The target is the addiction module toxin RelE from Bacteroidales, with the sequence: MPTFVLENIEGVNGKQQFDKLIVDGDCPFDRFEEEIETCYKSELVGIYAVMNEVASLKSVPFAKFHFYDNAKGGYREFEFKSKHLRVYGIEQPGGKIVITGGTKANQKKDESYFRRLKDEYIRSKEQQEK

The starting binder is a nanobody (VHH), numbered sequentially along its chain: QLQLVESGGGLVQPGGSLRLSCEASGFTVSTNGVGWYRQAPGKQRELVAFITKSGLAFYADSVKGRFTISRDNAKNTVYLQMNSLRPEDTAIYYCAKKRRPERPFRGEDNYYWGKGTPVTVSS

Co-folded model of the target and the binder:
Amino acid sequence: MPTFVLENIEGVNGKQQFDKLIVDGDCPFDRFEEEIETCYKSELVGIYAVMNEVASLKSVPFAKFHFYDNAKGGYREFEFKSKHLRVYGIEQPGGKIVITGGTKANQKKDESYFRRLKDEYIRSKEQQEK
Amino acid sequence: QLQLVESGGGLVQPGGSLRLSCEASGFTVSTNGVGWYRQAPGKQRELVAFITKSGLAFYADSVKGRFTISRDNAKNTVYLQMNSLRPEDTAIYYCAKKRRPERPFRGEDNYYWGKGTPVTVSS
Repeated sequence: MPTFVLENIEGVNGKQQFDKLIVDGDCPFDRFEEEIETCYKSELVGIYAVMNEVASLKSVPFAKFHFYDNAKGGYREFEFKSKHLRVYGIEQPGGKIVITGGTKANQKKDESYFRRLKDEYIRSKEQQEK
Repeated sequence: QLQLVESGGGLVQPGGSLRLSCEASGFTVSTNGVGWYRQAPGKQRELVAFITKSGLAFYADSVKGRFTISRDNAKNTVYLQMNSLRPEDTAIYYCAKKRRPERPFRGEDNYYWGKGTPVTVSS
């Protein structure tokens, strides 16, 4: 079973806490940031800006950030969007957890990976609470 | 022993420039994100600029185009170049680095903060 840790997303500050998920000492969101092509780095800067707006409880366009209507166990799924990038996470009491990022071109694979990590995290958290 | 030491603040006229330095010890700036924050009297501390461990830089809207964050890995130092300064930039400027996540902390407890360097923009 993977070990999960939450780590604050540096550079996102506001009334809502934004964390990123660490899986066995590796952060999928950090790896996504390191691996994206140079031509998409400005889009990721835009996503950080939207994260700061959301963390400050500001209204943002649906095209940039929205929730999915498929919450299970009180964990609403969300995505941040740019032209080529997607950043996925869940909302829970106390704030938002960014789990991974990907591209529009690989959306099915990236969403499948996101949901696997989410499910493993939730299972691990429930075991720790016993 | 993690430390962050800011320097380079002072009094400057509107339209002037300053370069702030944040010298890090106990960690490397090439493998950690570092940010500049500021706090004016009676206001909450706000993000000014941030450089991620991968080198991605981003800025608050109020300073975009005027401020530049950079780092020098050989000196283990992060800089904030502040140009076209305005009176509303008057604040204490802090650099910060995230704490290690063996038990994640929330809010400002998740960061190591420097002591700050005051910047005053006034005639």

All structures and effects on binding described here are computed rather than measured, and may be mistaken.

The first candidate combines G33R in CDR1 with R106N in CDR3 and ranks worse than the starting design, which remains the baseline. Binder G33 makes a backbone hydrogen bond to target E10, whereas R106 only grazes target L6. The candidate has no reliably predicted pose, so its new contacts are unknown. Arginine would complement the charge of E10, but there may be no room for it where the backbone approaches so closely.

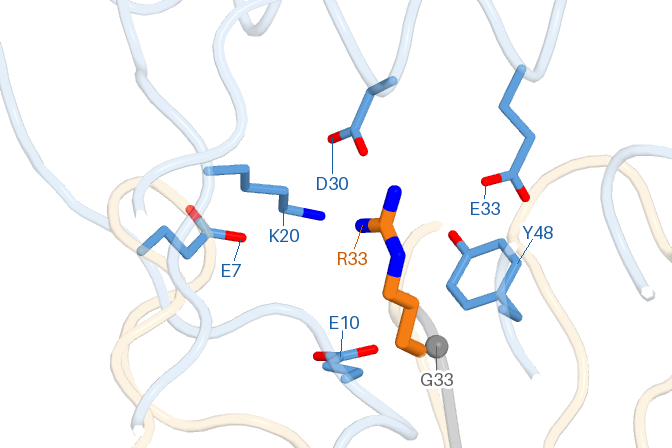
G33R laid onto the baseline pose near target E7, E10, D30 and E33, with the old side chain gray, the new one orange and target residues blue. These views use one predicted model apiece and draw its polar contacts as dashes; the text counts only contacts that most of the models share.

Pairing L56V in CDR2 with R106M also ranks worse. Binder L56 rests against target E33, K41, L44 and V45, a helical surface that offers hydrophobic side chains and the aliphatic stems of charged ones. The shorter valine may fail to span this patch, although the candidate cannot be placed with confidence and R106M could contribute.

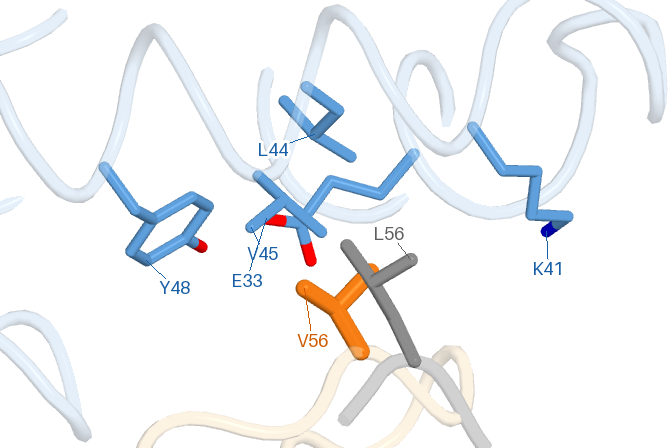
L56V beside target E33, K41, L44, V45 and Y48.

With N32Y in CDR1 and T52H in CDR2, the design ranks worse than the baseline. Binder N32 has only marginal contact with target E10, but T52 lies against target E33 and hydrogen-bonds to it. No dependable pose emerges; one plausible reading is that an imidazole ring cannot reproduce the short reach of the threonine hydroxyl.

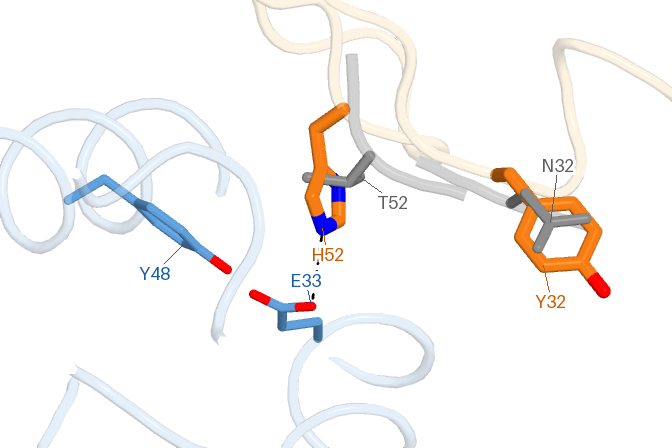
T52H and N32Y, shown with target E33 and Y48.

The next candidate, carrying S54K in CDR2 and Y111H in CDR3, ranks worse. Binder S54 hydrogen-bonds to target E33 and touches E34, while Y111 skims target N8, E10, G11 and N13. Lysine looks suited to the acidic helix, but it trades a compact hydrogen-bond donor for a long, flexible one. Without a trustworthy pose, the cost cannot be assigned to either substitution.

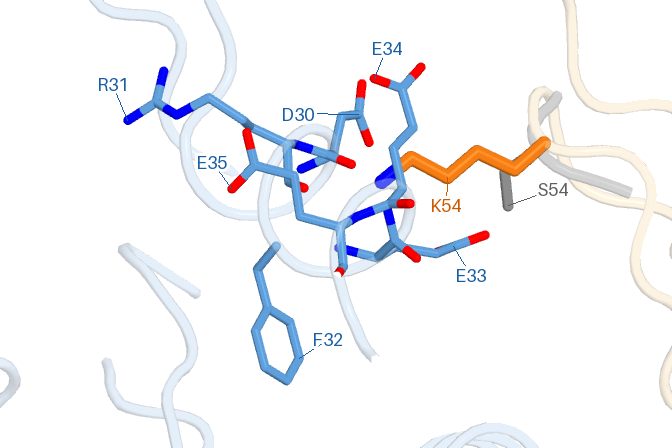
S54K laid onto the baseline pose, alongside target residues D30 to E35.

Substituting F58L in CDR2 together with P104E and R106P in CDR3 gives a candidate that ranks far better and becomes the baseline. Binder F58 lay against target G11 and Y48; L58 instead meets V45 and Y48, joining L56 on the hydrophobic helical patch. The pose shifts, and binder G33 loses its hydrogen bond to target E10. Neither E104 nor P106 holds a steady contact, where their predecessors brushed target V5 and L6. Leucine may let CDR2 settle more snugly, but moving a proline could also reshape CDR3, so the gain belongs to the set.

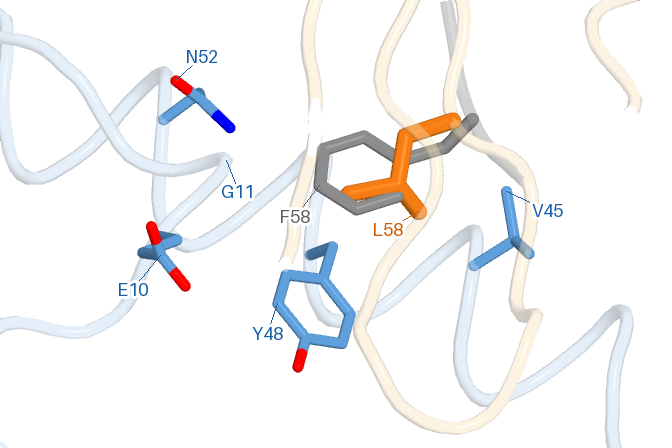
F58L among target E10, G11, V45, Y48 and N52.

Against this new baseline, G33A, L56I and the CDR3 substitution E102F together rank far worse. Binder L56 now reaches target Y48 as well as its earlier partners, whereas G33 lightly touches target E10, and E102 target V5 and L6. The candidate's placement is uncertain. Isoleucine preserves hydrophobicity but branches nearer the backbone, which may spoil the fit; added bulk at the other positions could also matter.

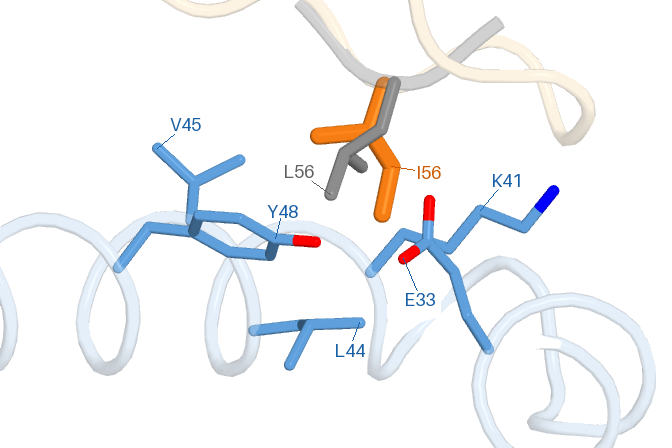
L56I with target E33, K41, L44, V45 and Y48.

A candidate altered only in CDR2, by F50M, S54G and L56M, ranks far worse. In the baseline, binder F50 covers target E10 and G11, S54 hydrogen-bonds to target E33, and L56 occupies the helical patch. The substitutions remove an aromatic face, a hydroxyl and a branched side chain at once. No convincing complex is predicted, perhaps because all the replacements are more flexible.

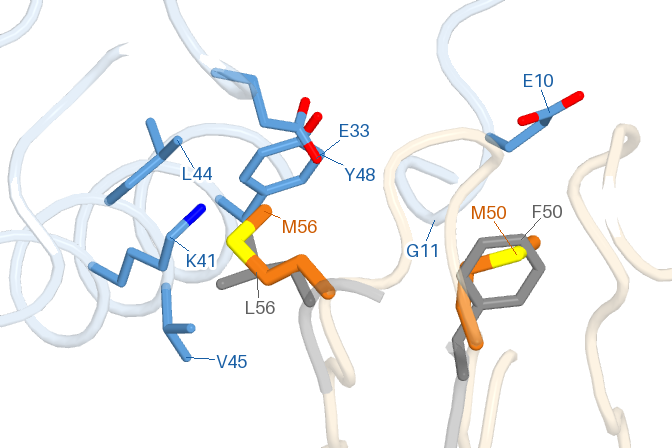
L56M and F50M, with target E10, G11, L44, V45 and Y48 among the residues drawn.

The combination of L56F, L58I and P101L likewise ranks far worse. The binder's leucines at 56 and 58 share target V45 and Y48, and P101 in CDR3 sits against target E7. Every replacement is hydrophobic, yet no pose can be assigned reliably, which suggests that shape, or the backbone restraint of proline, matters beyond nonpolar character.

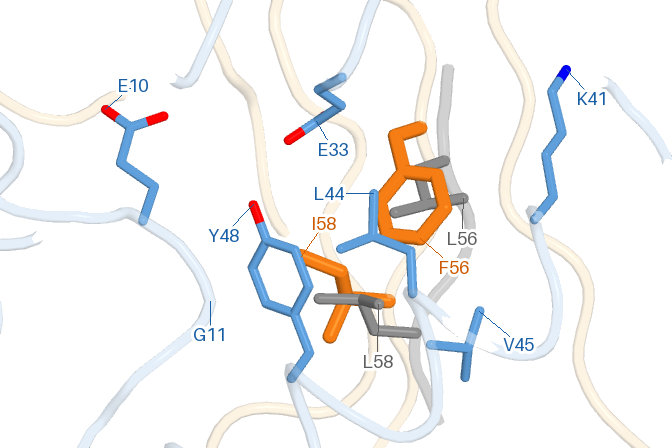
L56F and L58I near target G11, K41, L44, V45 and Y48.

Introducing G33D, S54K and Y111Q produces a candidate that ranks far worse. Binder Y111 has no stable contact in this baseline, making the other substitutions likelier causes, although the new arrangement is unresolved. Aspartate at 33 would bring negative charge near target E10, and lysine at 54 again removes the hydroxyl that engages target E33.

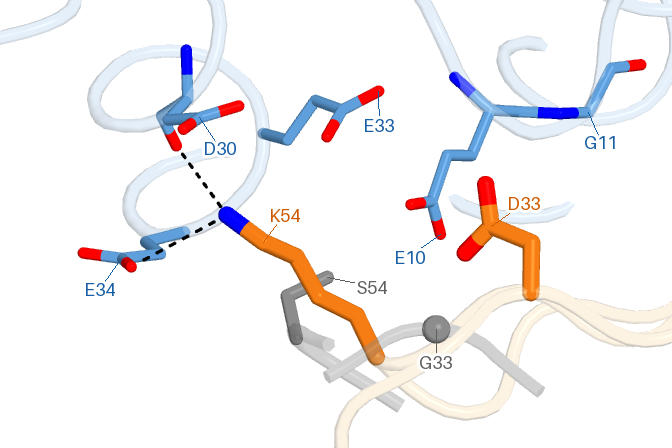
S54K and G33D with target E10, G11, D30, E33 and E34.

The CDR3 pair K98R and E102Q ranks better and is carried forward. In the preceding baseline, binder K98 simply rests against target E10. R98 keeps that contact, forms salt bridges with target E7 and E10, and hydrogen-bonds to the backbone of target N8. Its broad guanidinium group can donate hydrogen bonds in several directions, which probably suits this acidic site. Q102 loses the faint contacts of E102 with target V5 and L6, but removing a negative charge may also help. Elsewhere, binder L58 gains contact with target G11.

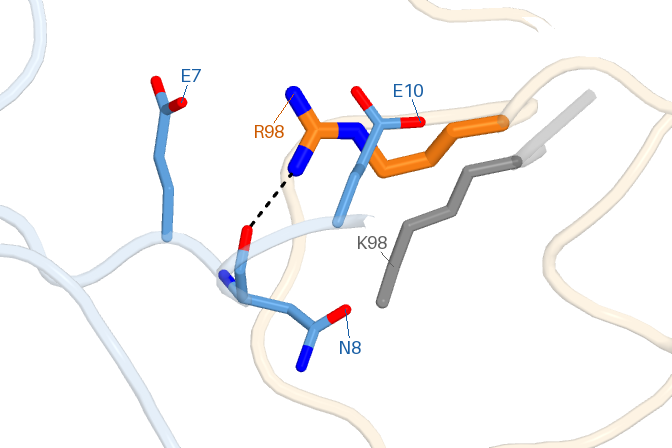
K98R beside target E7, N8 and E10.

When K53R, S54H and Q102L are made on that baseline, the result ranks far worse. Binder K53 in CDR2 forms a salt bridge with target D30, S54 bonds to target E33, and Q102 has no persistent partner. Arginine retains the charge at 53 but may not fit the same geometry. The pose is too uncertain to separate this from the other substitutions.

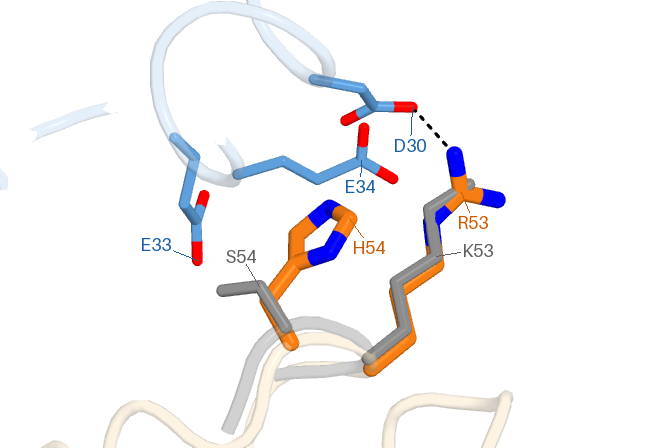
S54H and K53R near target D30, E33 and E34.

A related candidate with S54H, Q102L and the CDR3 substitution E108D also ranks far worse. Binder H54 gives up serine's hydrogen bond but spreads across target D30, E33 and E34. L102 only brushes target L6 and N8, and position 108 makes no lasting contact before or after. Binder G33 regains its backbone hydrogen bond to target E10, while R98 loses its packing against that glutamate. These mixed changes do not readily explain so large a decline.

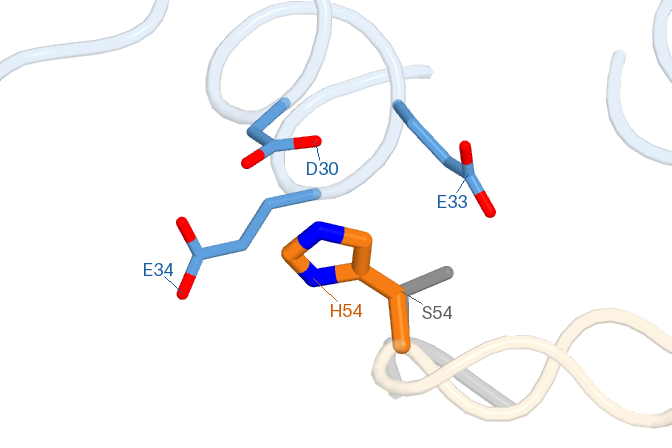
S54H and target residues D30, E33 and E34.

Combining S54H and E108D with Y111H yields a design that ranks better and takes over as the baseline. Binder H54 again exchanges the serine hydrogen bond for contact across target D30, E33 and E34, while neither D108 nor H111 engages the target steadily. In CDR3, R98 gains packing against target E7 and Q102 against target L6, whereas R103 loses its contact with L6 and its salt bridge to target D19. Binder K53 also comes near the like charge of target K20.

This candidate differs from the previous one only in having glutamine rather than leucine at 102 and histidine rather than tyrosine at 111. One or both must account for the contrast, so H54 cannot be credited alone. Glutamine may better suit the partly polar target strand.

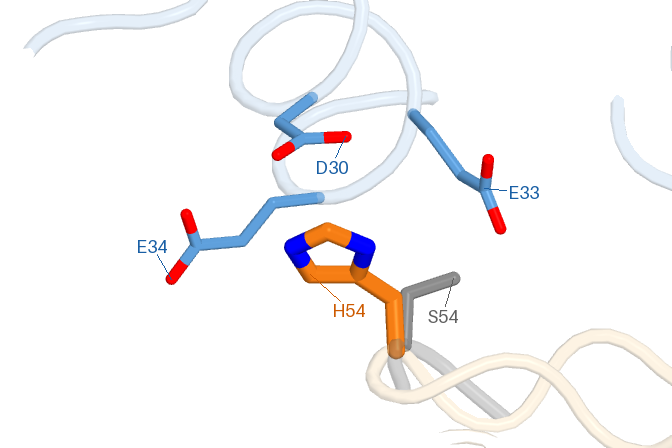
S54H in the candidate that includes Y111H, with target D30, E33 and E34.

Restoring the starting residues through H54S, R98K and Q102E ranks far worse. Binder S54 recovers its hydrogen bond to target E33 but covers less of the helix. K98 keeps the salt bridge to target E7 and the bond to the N8 backbone, yet lacks the bridge to E10. Where Q102 lay along target L6, E7 and N8, E102 makes only glancing contact, possibly because E7 repels it. Binder P101 loses its packing against E7, and both P101 and R103 lose backbone hydrogen bonds to N8. New packing by K53 against target D30, and by R103 against target L6 and D19, apparently does not compensate.

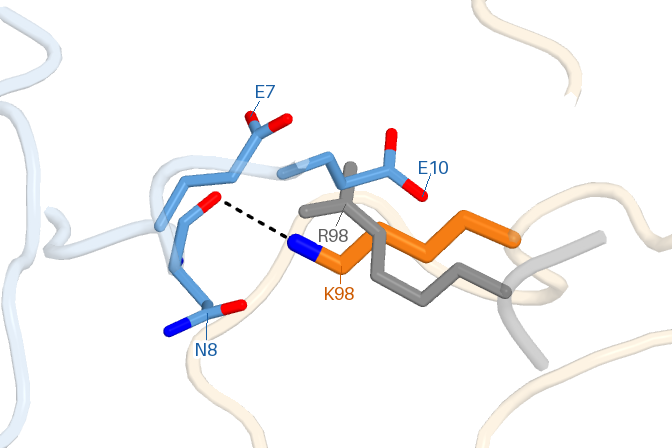
R98K with target E7, N8 and E10.

The candidate bearing H54K and R98Y ranks far worse and leaves the baseline unchanged. Tyrosine cannot form the salt bridges that binder R98 makes with target E7 and E10, and lysine lacks the ring that H54 presents to the acidic helix. Either loss could be responsible, since no credible pose shows what replaces them.

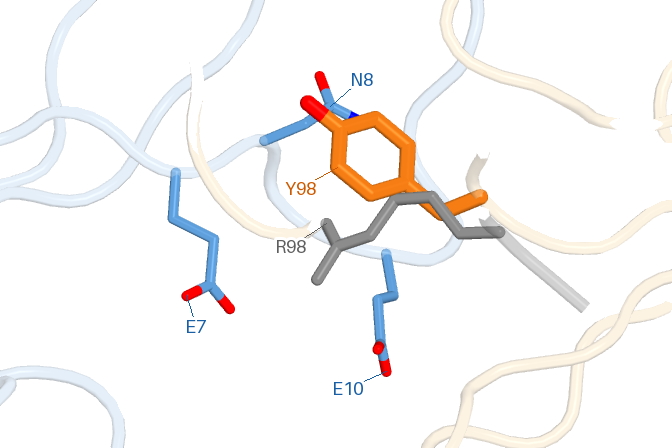
R98Y next to target E7, N8 and E10.

The best design overall therefore carries S54H, F58L, K98R, E102Q, P104E, R106P, E108D and Y111H. It ranks far better than the starting nanobody, and its interface is predicted with confidence. Its sequence is: QLQLVESGGGLVQPGGSLRLSCEASGFTVSTNGVGWYRQAPGKQRELVAFITKHGLALYADSVKGRFTISRDNAKNTVYLQMNSLRPEDTAIYYCAKRRRPQREFPGDDNHYWGKGTPVTVSS

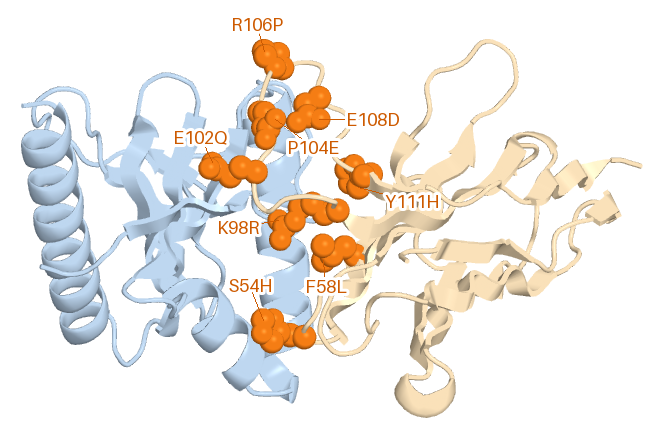
The final complex, with the target pale blue, the binder pale orange and side chains that differ from the start as orange spheres.

The predictions favor a binder that covers the target's helical face with CDR2 and follows its L6 to N8 strand with CDR3. In CDR2, leucines at 56 and 58 suit the patch around target V45 and Y48, and aromatic F50 covers target E10 and G11. The acidic helix is met by polar binder residues: T52 hydrogen-bonds to E33, K53 pairs with D30, and position 54 accommodates serine or, in the best design, histidine. In CDR3, the favored arrangement has arginine at 98 bridging target E7 and E10, neutral glutamine at 102, and the backbones of P101 and R103 bonded to target N8.

The predictions disfavor candidates that replace binder L56, even with another hydrophobic residue, add a side chain at G33, or put lysine at 54 or a hydrophobic residue at 102. These substitutions were all made alongside others, so each caution is provisional. Together they suggest that complementary charge or hydrophobicity improves predicted binding only when the side chain also has a suitable length and shape.